A binder for this face of dihydrofolate reductase meets two kinds of chemistry side by side: aromatic side chains on a helix and a neighbouring strand, and a flanking loop rich in lysine and arginine. Burying the rings is generally favourable, whereas covering the charges means replacing the water around them. All structures and binding effects described here are computed, and none is measured.

The target sequence is: MYNGRNKVKICHIVAAGLNGEIGKDNKLLCHIPEDLAYFKKMTLGHAVVMGRKTLESLPNKLSRRAVWEVTNRKHDGSRWYNGLHSALYAASGSCYFLNTNKIWIAGGASIYEQTNDIVDEVYLTRIHHEFPDADSFYKIPEGFVFEGYTERTLEHFPEERFLEDKLSLDTWKVTFEKWVRVDSWKNK

The starting design, a 91-residue minibinder, is: EPLQLHDYFSKLNEKEIDQYIDPFKKLGISDKNAALLKKYLLKMKGSKDEKDAMRIFQEYRKEKAKLGPFWESKAELGPFSDVSPKFDLNN

A model of the two together, with the target as the first chain:
């Protein structure tokens, strides 16, 4: 692989409905266990950068990942809490010590938007369902092309599962997509 | 841009070095690996320039290799679905 090269790729990883829907009221729109497993697989052993609200919306078992939380909260003496730029710089340093070449950006919407101009690859889970109540959205950045996908039919559940027995039998078509930048920048 | 080891770590005090290590501890690296990392981050803090910091980093890599796996075990990968997307990825 990239032996002796410590070139770091910035990757978005995101699950979105047909219209780019990613959330409502700082919560996920739904629960798809196999998408969570995909997220865990792709990010295992890597640096992950995400906003505090997105981190709070995830299941509490993110093992074997260095999570760099982005927050607008003030804190003294720590550089990896002060904004997105600081988090990304610290996370890029972690790639030396983790011996990895990717930083995963896992949202939310503001974090994706602020990194659109530096992202190298997008790993999009497209949920073939519309979520009309969504208030947060993801859009593939300009200059990206579709590279490939895998399709599954997966069970889904409401985000809150206390009453989900009825919905556990429903399935949605889900495509795990990869997008890459068509980059005239490569000639520079 | 990749982090410049000398520039970044030379500006950190020891408390900030400990804070930099916290995400790795939350990952579940061994106490021995955390101690080794701290030792070498402190050496990088005292480096003279980026070339010196890179030399110290290479020493760290050699010592890290002697400790075995950075993670406690593969069993710590947790339950993992066999959902492996089949798409054309260039590593």
């Amino acid at each position: 692989m990239y032996n002796g090269r410590n070139k770091v790729k910035i990757c978005h990883i995101v699950a979105a409905g047909l219209n780019g829907e990613i959330g409502k009221d700082n919560k996920l729109l739904c629960h798809i266990p196999e998408d969570l497993a995909y997220f865990k697989k792709m990010t295992l052993g890597h640096a992950v950068v995400m906003g505090r609200k997105t981190l709070e919306s995830l299941p509490n078992k993110l093992s074997r990942r260095a999570v760099w939380e982005v927050t607008n909260r003030k804190h003294d003496g720590s550089r990896w809490y002060n904004g997105l730029h600081s988090a990304l710089y610290a996370a890029s340093g972690s790639c030396y010590f983790l011996n990895t070449n990717k930083i995963w950006i896992a949202g939310g919407a503001s974090i994706y938007e602020q990194t659109n101009d530096i992202v190298d690859e997008v790993y999009l889970t497209r949920i073939h369902h519309e979520f009309p109540d969504a208030d947060s959205f993801y859009k593939i950045p300009e200059g990206f092309v579709f590279e490939g996908y895998t399709e599954r039919t997966l069970e889904h559940f409401p985000e809150e599962r206390f009453l989900e027995d009825k919905l556990s039998l429903d399935t949605w078509k889900v495509t795990f997509e990869k997008w890459v930048r068509v980059d005239s920048w490569k000639n520079k | 841009e990749p982090l410049q080891l000398h520039d970044y770590f030379s500006k950190l005090n020891e408390k900030e070095i400990d804070q930099y290590i916290d995400p790795f501890k939350k990952l579940g690296i061994s106490d021995k690996n955390a101690a080794l990392l701290k030792k070498y981050l402190l050496k990088m803090k005292g480096s003279k320039d980026e070339k010196d910091a890179m030399r110290i980093f290479q020493e760290y890599r050699k010592e890290k290799a002697k400790l075995g796996p950075f993670w406690e075990s593969k069993a710590e990968l947790g339950p993992f679905s066999d959902v492996s997307p089949k798409f054309d990825l260039n590593n």

Each variant is built on the best design so far, the incumbent, and compared with it.

## Variant 1

We begin with p.Leu3Asn + p.Leu5Tyr + p.Glu16Arg. In the binder's N-terminal loop, Leu3 lies against target Tyr89 and Gly93; Leu5 in helix 1 meets target Tyr96, and Glu16 in helix 2 grazes target Trp80. Per the model, the combination probably lowers affinity, so the starting design stays. No reliable pose emerges to explain this, though losing a greasy side chain at position 3 may contribute.

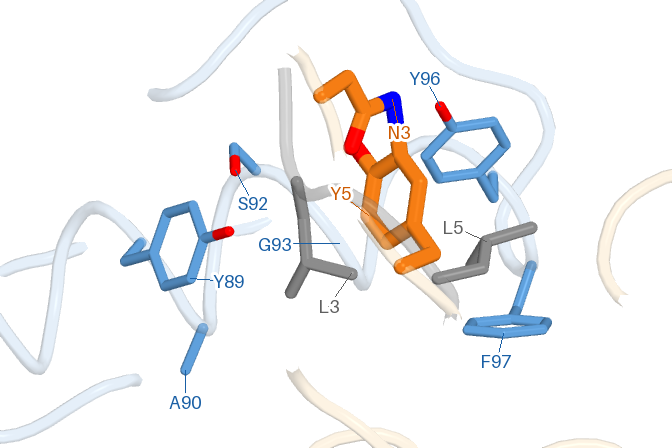
Mutations p.Leu3Asn + p.Leu5Tyr are overlaid on the earlier pose near target Tyr89 and Tyr96, with old side chains gray, new ones orange and target residues blue. In every panel, a dashed line is a polar contact in that particular model; a bond that most other predictions lack is treated as absent in the text.

## Variant 2

Next comes p.Leu3Phe + p.Lys86Phe + p.Phe87Asp. Leu3 again starts on target Tyr89 and Gly93; in binder helix 5, Lys86 has no stable partner and Phe87 only brushes the target. The variant shows greatly improved predicted binding and becomes the incumbent. In a shifted pose, Phe3 also packs against target Tyr96, Phe86 meets target Tyr38, Tyr123, Phe176 and Lys178, and Asp87 is free. A ring at position 3 plausibly suits the two target tyrosines, but its share of the gain is not isolated.

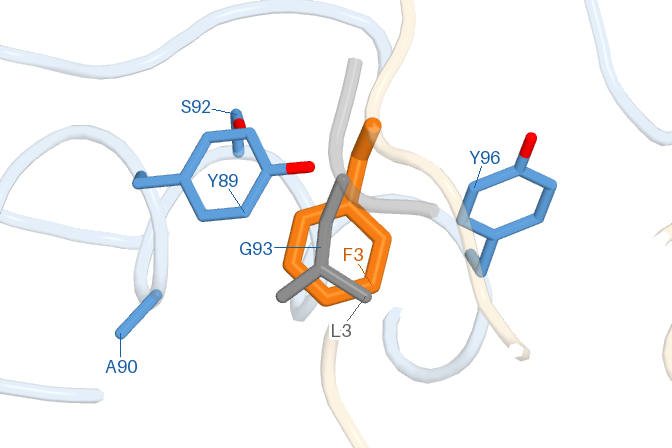
Mutation p.Leu3Phe is shown with target Tyr89, Gly93 and Tyr96.

## Variant 3

In p.Phe9Leu + p.Pro23Ile + p.Lys26Leu, the original Phe9 rests on target Phe97. In helix 2, Pro23 sits against target Ala66 and Trp68, and Lys26 skims target Arg64. The predicted outcome is a much looser binder than the incumbent, which stays. The variant cannot be placed with confidence, so disturbed packing at positions 9 and 23 is only a guess.

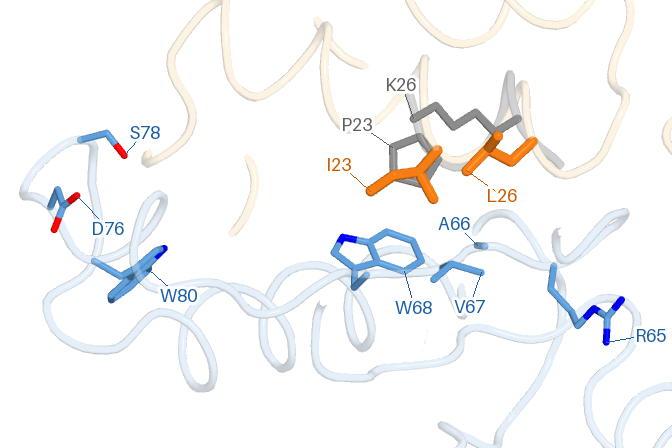
Mutations p.Pro23Ile + p.Lys26Leu are shown with target Arg65, Ala66, Trp68 and Trp80.

## Variant 4

With p.Glu16Gln + p.Glu72Lys, two glutamates go, one in helix 2 and one in the long loop after helix 4, neither in steady contact. The predicted call is enhanced binding, and both mutations are kept. The pose moves: Gln16 and binder Leu12 settle on target Trp80, and Lys72 makes a backbone hydrogen bond to target Arg64. A neutral amide may be easier to hold against an indole than a carboxylate, though either mutation could be responsible.

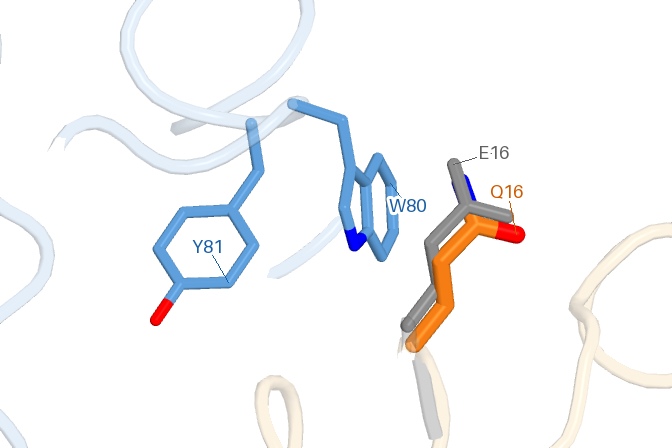
Mutation p.Glu16Gln appears beside target Trp80 and Tyr81.

## Variant 5

The pair p.Met44Ile + p.Lys74Arg replaces a helix 3 methionine touching target Phe97 and an unengaged loop lysine. Per the model, it probably lowers affinity, and it is dropped. Ile44 still reaches target Phe97 and Arg74 grazes target Lys41, but the pose shifts and binder Phe24 leaves target Trp68. Perhaps the branched isoleucine fits less comfortably than flexible methionine.

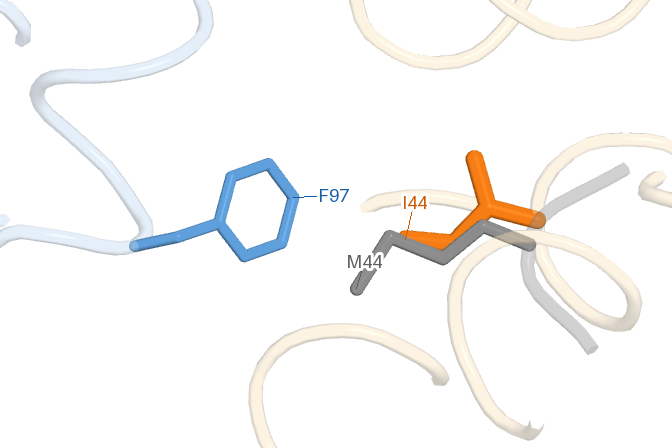
Mutation p.Met44Ile appears beside target Phe97.

## Variant 6

The single mutation p.Phe86Lys restores the starting residue in helix 5, where Phe86 by now has no lasting target contact. The variant shows improved predicted binding and takes over. Lys86 has no partner either, but binder Trp71 gains target Arg65, and binder Asp82 pairs its backbone with target Lys61. The effect seems indirect, possibly because lysine suits an exposed position better.

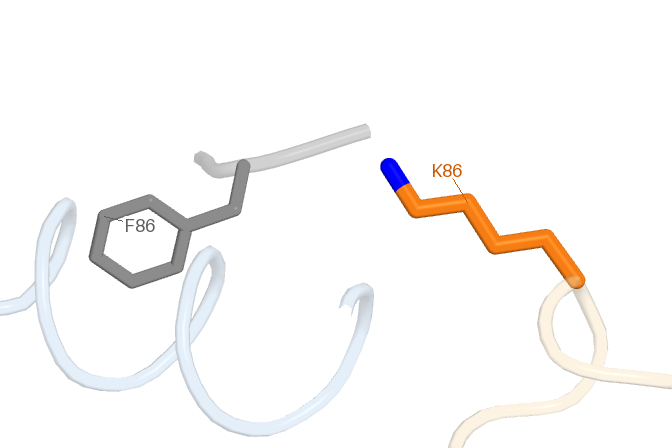
Mutation p.Phe86Lys is shown with the old binder overlaid on the new pose and no target residue near enough to draw.

## Variant 7

Now take p.Pro23Val + p.Phe57Tyr + p.Asp82Gln. Pro23 contacts target Ala66, Val67, Trp68 and Tyr81; Phe57 in helix 4 lies on target Tyr96 and Phe97; and loop residue Asp82 engages target Lys61 through Ser63 and forms a salt bridge with target Arg65. The predicted outcome is a binder likely looser than the incumbent, so it is set aside. As the pose shifts, Val23 loses target Val67 and Tyr81, Gln82 nearly disengages, and Tyr57 adds a hydrogen bond to the target Tyr96 backbone. Both variants lacking Pro23 fare worse, suggesting that its compact ring matters, though neither tests it alone.

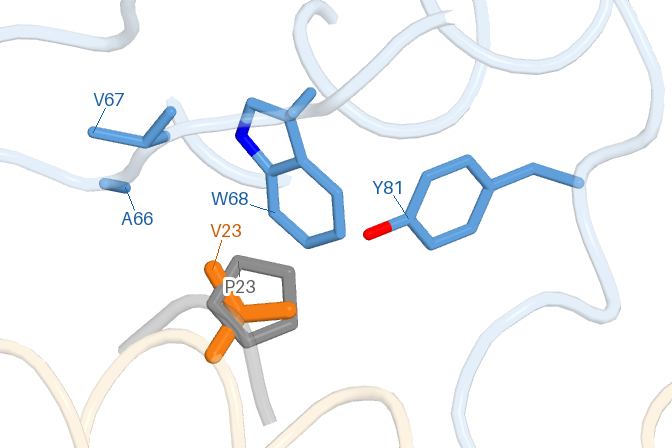
Mutation p.Pro23Val is shown with target Ala66, Val67, Trp68 and Tyr81.

## Variant 8

In p.Leu27Gly + p.Phe57Ile + p.Phe80His, the outgoing Leu27 of helix 2 leans on target Lys61 and Ser63 and pairs its backbone with target Arg64. Phe57 covers target Tyr96 and Phe97, and loop residue Phe80 pairs its backbone with target Lys61. The predicted call is enhanced binding, and all three carry forward. Both backbone bonds survive and Ile57 keeps the same aromatic partners, while binder Phe3, Phe9 and Tyr20 gain target Ser92, Gly93 and Ser94, respectively. Less bulk may let the binder settle along the target helix, even though its Phe24 and Met44 leave target Phe97.

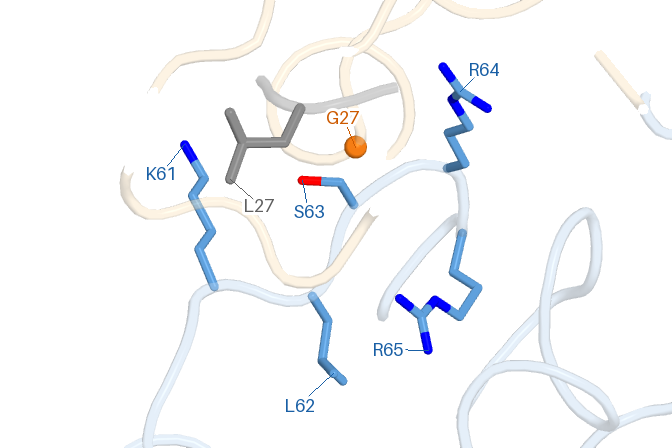
Mutation p.Leu27Gly is shown with target Lys61 through Arg65.

## Variant 9

Mutation p.Leu41Ile alters a helix 3 residue lying against target Phe97. Per the model, it probably leaves affinity about the same, and the incumbent stays. Ile41 keeps that contact, so the position appears tolerant of a change in branching.

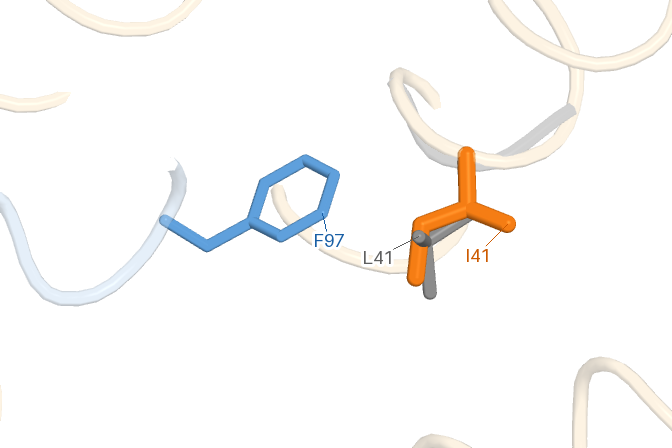
Mutation p.Leu41Ile appears beside target Phe97.

## Variant 10

Mutation p.Lys64Tyr removes a helix 4 amine that hydrogen bonds to the backbone of target Phe97 and Leu98. The variant shows essentially unchanged predicted binding and is not kept. Tyr64 finds no stable contact, suggesting that those bonds add little beyond what water would supply.

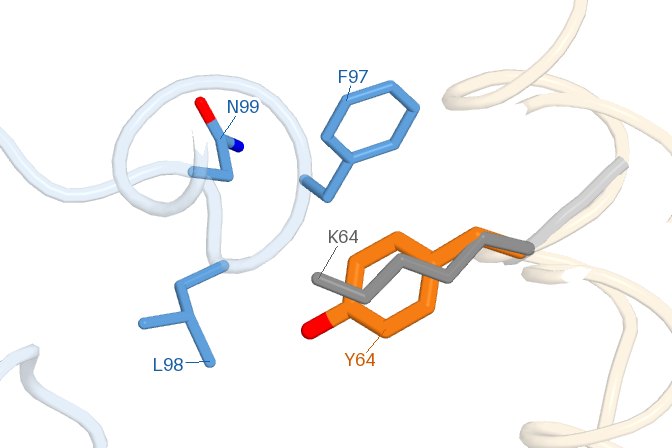
Mutation p.Lys64Tyr is shown with target Phe97, Leu98 and Asn99.

## Variant 11

Next is p.Gly27Ala + p.Met54Glu + p.Arg61Lys. Gly27 pairs with the target Arg64 backbone; in helix 4, Met54 touches target Tyr96, and Arg61 hydrogen bonds to target Tyr96 and Asn99. The predicted outcome is a binder on par with the incumbent, which remains. Ala27 keeps its backbone bond and adds packing on target Arg64 and Arg65, while Glu54 and Lys61 lose their old partners, the lysine lying near like-charged target Arg5. Either these contacts matter little or their effects cancel.

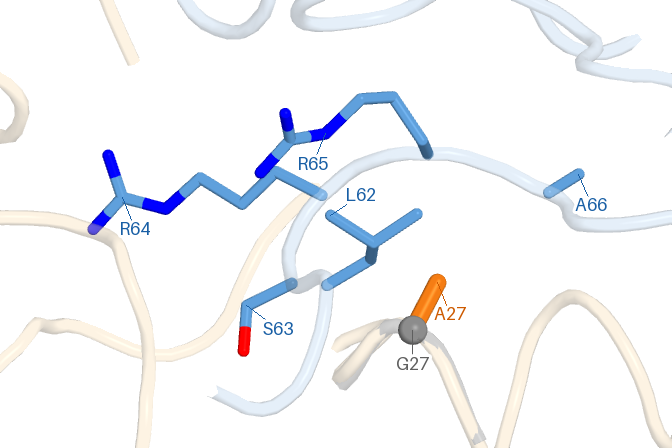
Mutation p.Gly27Ala is shown with target Leu62 through Ala66.

## Variant 12

With p.Lys64Arg + p.Ser81Asp + p.Val83Asp, we start from Lys64 bonded to target Phe97 and Leu98. In the long loop, Ser81 hydrogen bonds to target Ser63, and Val83 rests on target Ser63 and Arg64. The predicted call is no appreciable change, and nothing is kept. The new arginine preserves the lysine's bonds and Asp83 forms salt bridges with target Lys40 and Arg64, but Asp81 loses the serine's bond, and binder Lys72 and His80 lose backbone bonds. The new ion pairs may merely repay those losses.

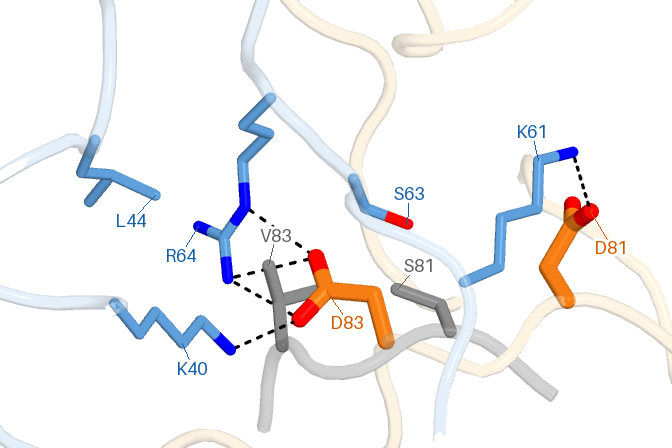
Mutations p.Ser81Asp + p.Val83Asp are shown with target Lys40, Lys61, Ser63 and Arg64.

## Variant 13

The pair p.Leu37Met + p.Leu41Met exchanges helix 3 leucines that both touch target Phe97. Per the model, affinity probably changes little, so the leucines stay. Both methionines reach the same ring, implying that hydrophobic character matters more here than exact shape.

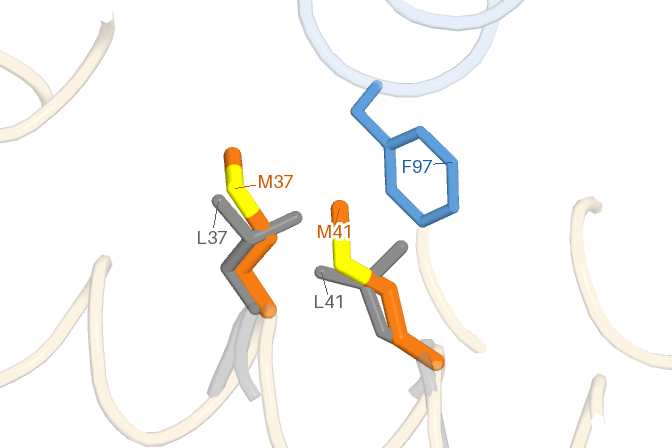
Mutations p.Leu37Met + p.Leu41Met appear beside target Phe97.

## Variant 14

In p.Phe3Ser + p.Trp71Leu, two loop aromatics are replaced. Phe3 covers target Tyr89, Ser92, Gly93 and Tyr96, while Trp71 spans target Gly45, Arg64, Arg65 and Leu98. The variant shows reduced predicted binding and is dropped. Ser3 only brushes target Tyr96, and Leu71 retains just target Arg64. Lost packing is the likely cause, though it cannot be apportioned between the sites.

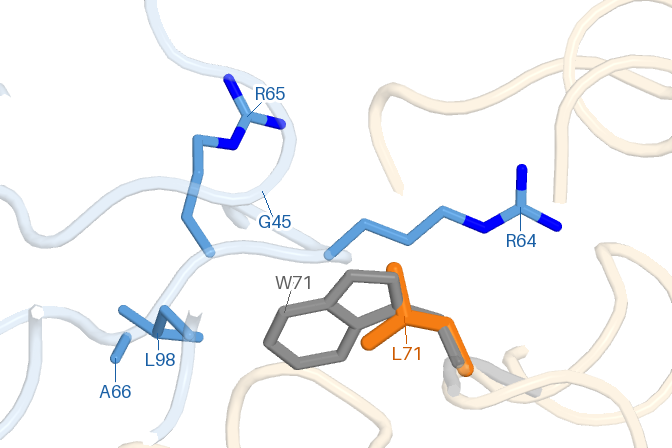
Mutation p.Trp71Leu is shown with target Gly45, Arg64, Arg65 and Leu98.

## Variant 15

The pair p.Asp82Asn + p.Asp88Glu changes Asp82, which engages target Lys40, Lys61 through Ser63 and Arg65, and Asp88 of helix 5, salt-bridged to target Arg64. The predicted outcome is a binder likely on par with the incumbent, which stays. Asn82 merely skims target Lys61 and Glu88 disengages. The contacts do not explain why so much loss costs so little.

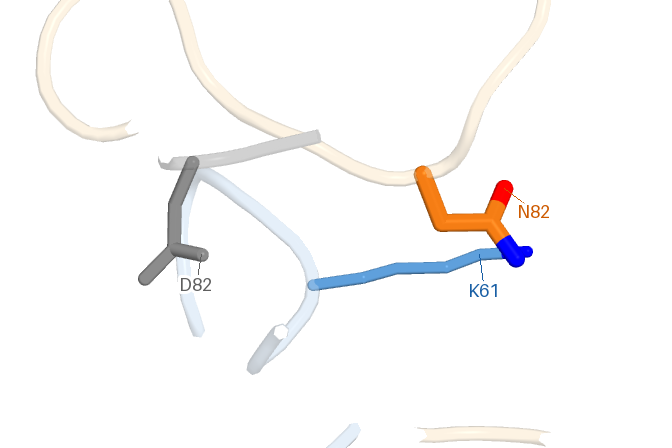
Mutation p.Asp82Asn appears near target Lys61, with the old binder overlaid on the new pose.

## What the target wants

The best design is variant 8, predicted to bind far better than the start. It carries p.Leu3Phe + p.Glu16Gln + p.Leu27Gly + p.Phe57Ile + p.Glu72Lys + p.Phe80His + p.Phe87Asp.

Its sequence is: EPFQLHDYFSKLNEKQIDQYIDPFKKGGISDKNAALLKKYLLKMKGSKDEKDAMRIIQEYRKEKAKLGPFWKSKAELGPHSDVSPKDDLNN

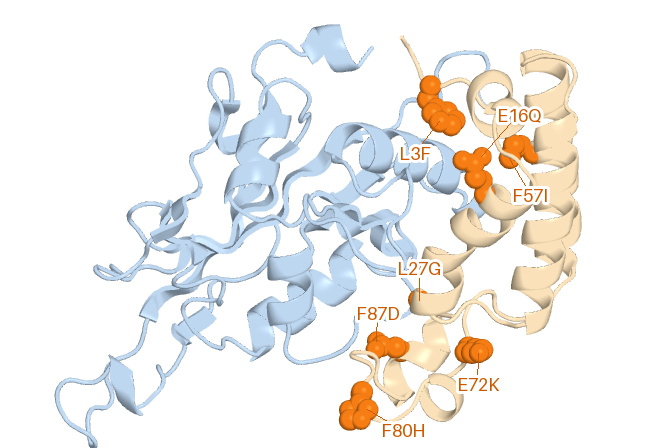
The final complex shows the target in pale blue and the binder in pale orange, with side chains that differ from the start as orange spheres.

The predictions favor hydrophobic cover for the target helix from Tyr89 to Leu98. On the binder, that means a ring at position 3, with Phe9, Leu37, Leu41, Ile57 and Tyr60 around target Phe97; positions 37 and 41 accept similar nonpolar residues. Binder Tyr20, Pro23 and Phe24 cover target Trp68, and neutral Gln16 meets target Trp80. Several of these roles rest on modelled contacts alone or on grouped mutations.

At the target's basic loop, the predictions favor a small binder residue at 27 and the broad ring of Trp71. Adding or removing salt bridges there makes little net predicted difference in variants 12 and 15, and binder Lys64 appears replaceable. The binder changes to avoid are a small polar residue at 3, loss of Pro23 or Trp71, possibly branching at 44, and an unpartnered phenylalanine at 86, of which only the last is tested alone.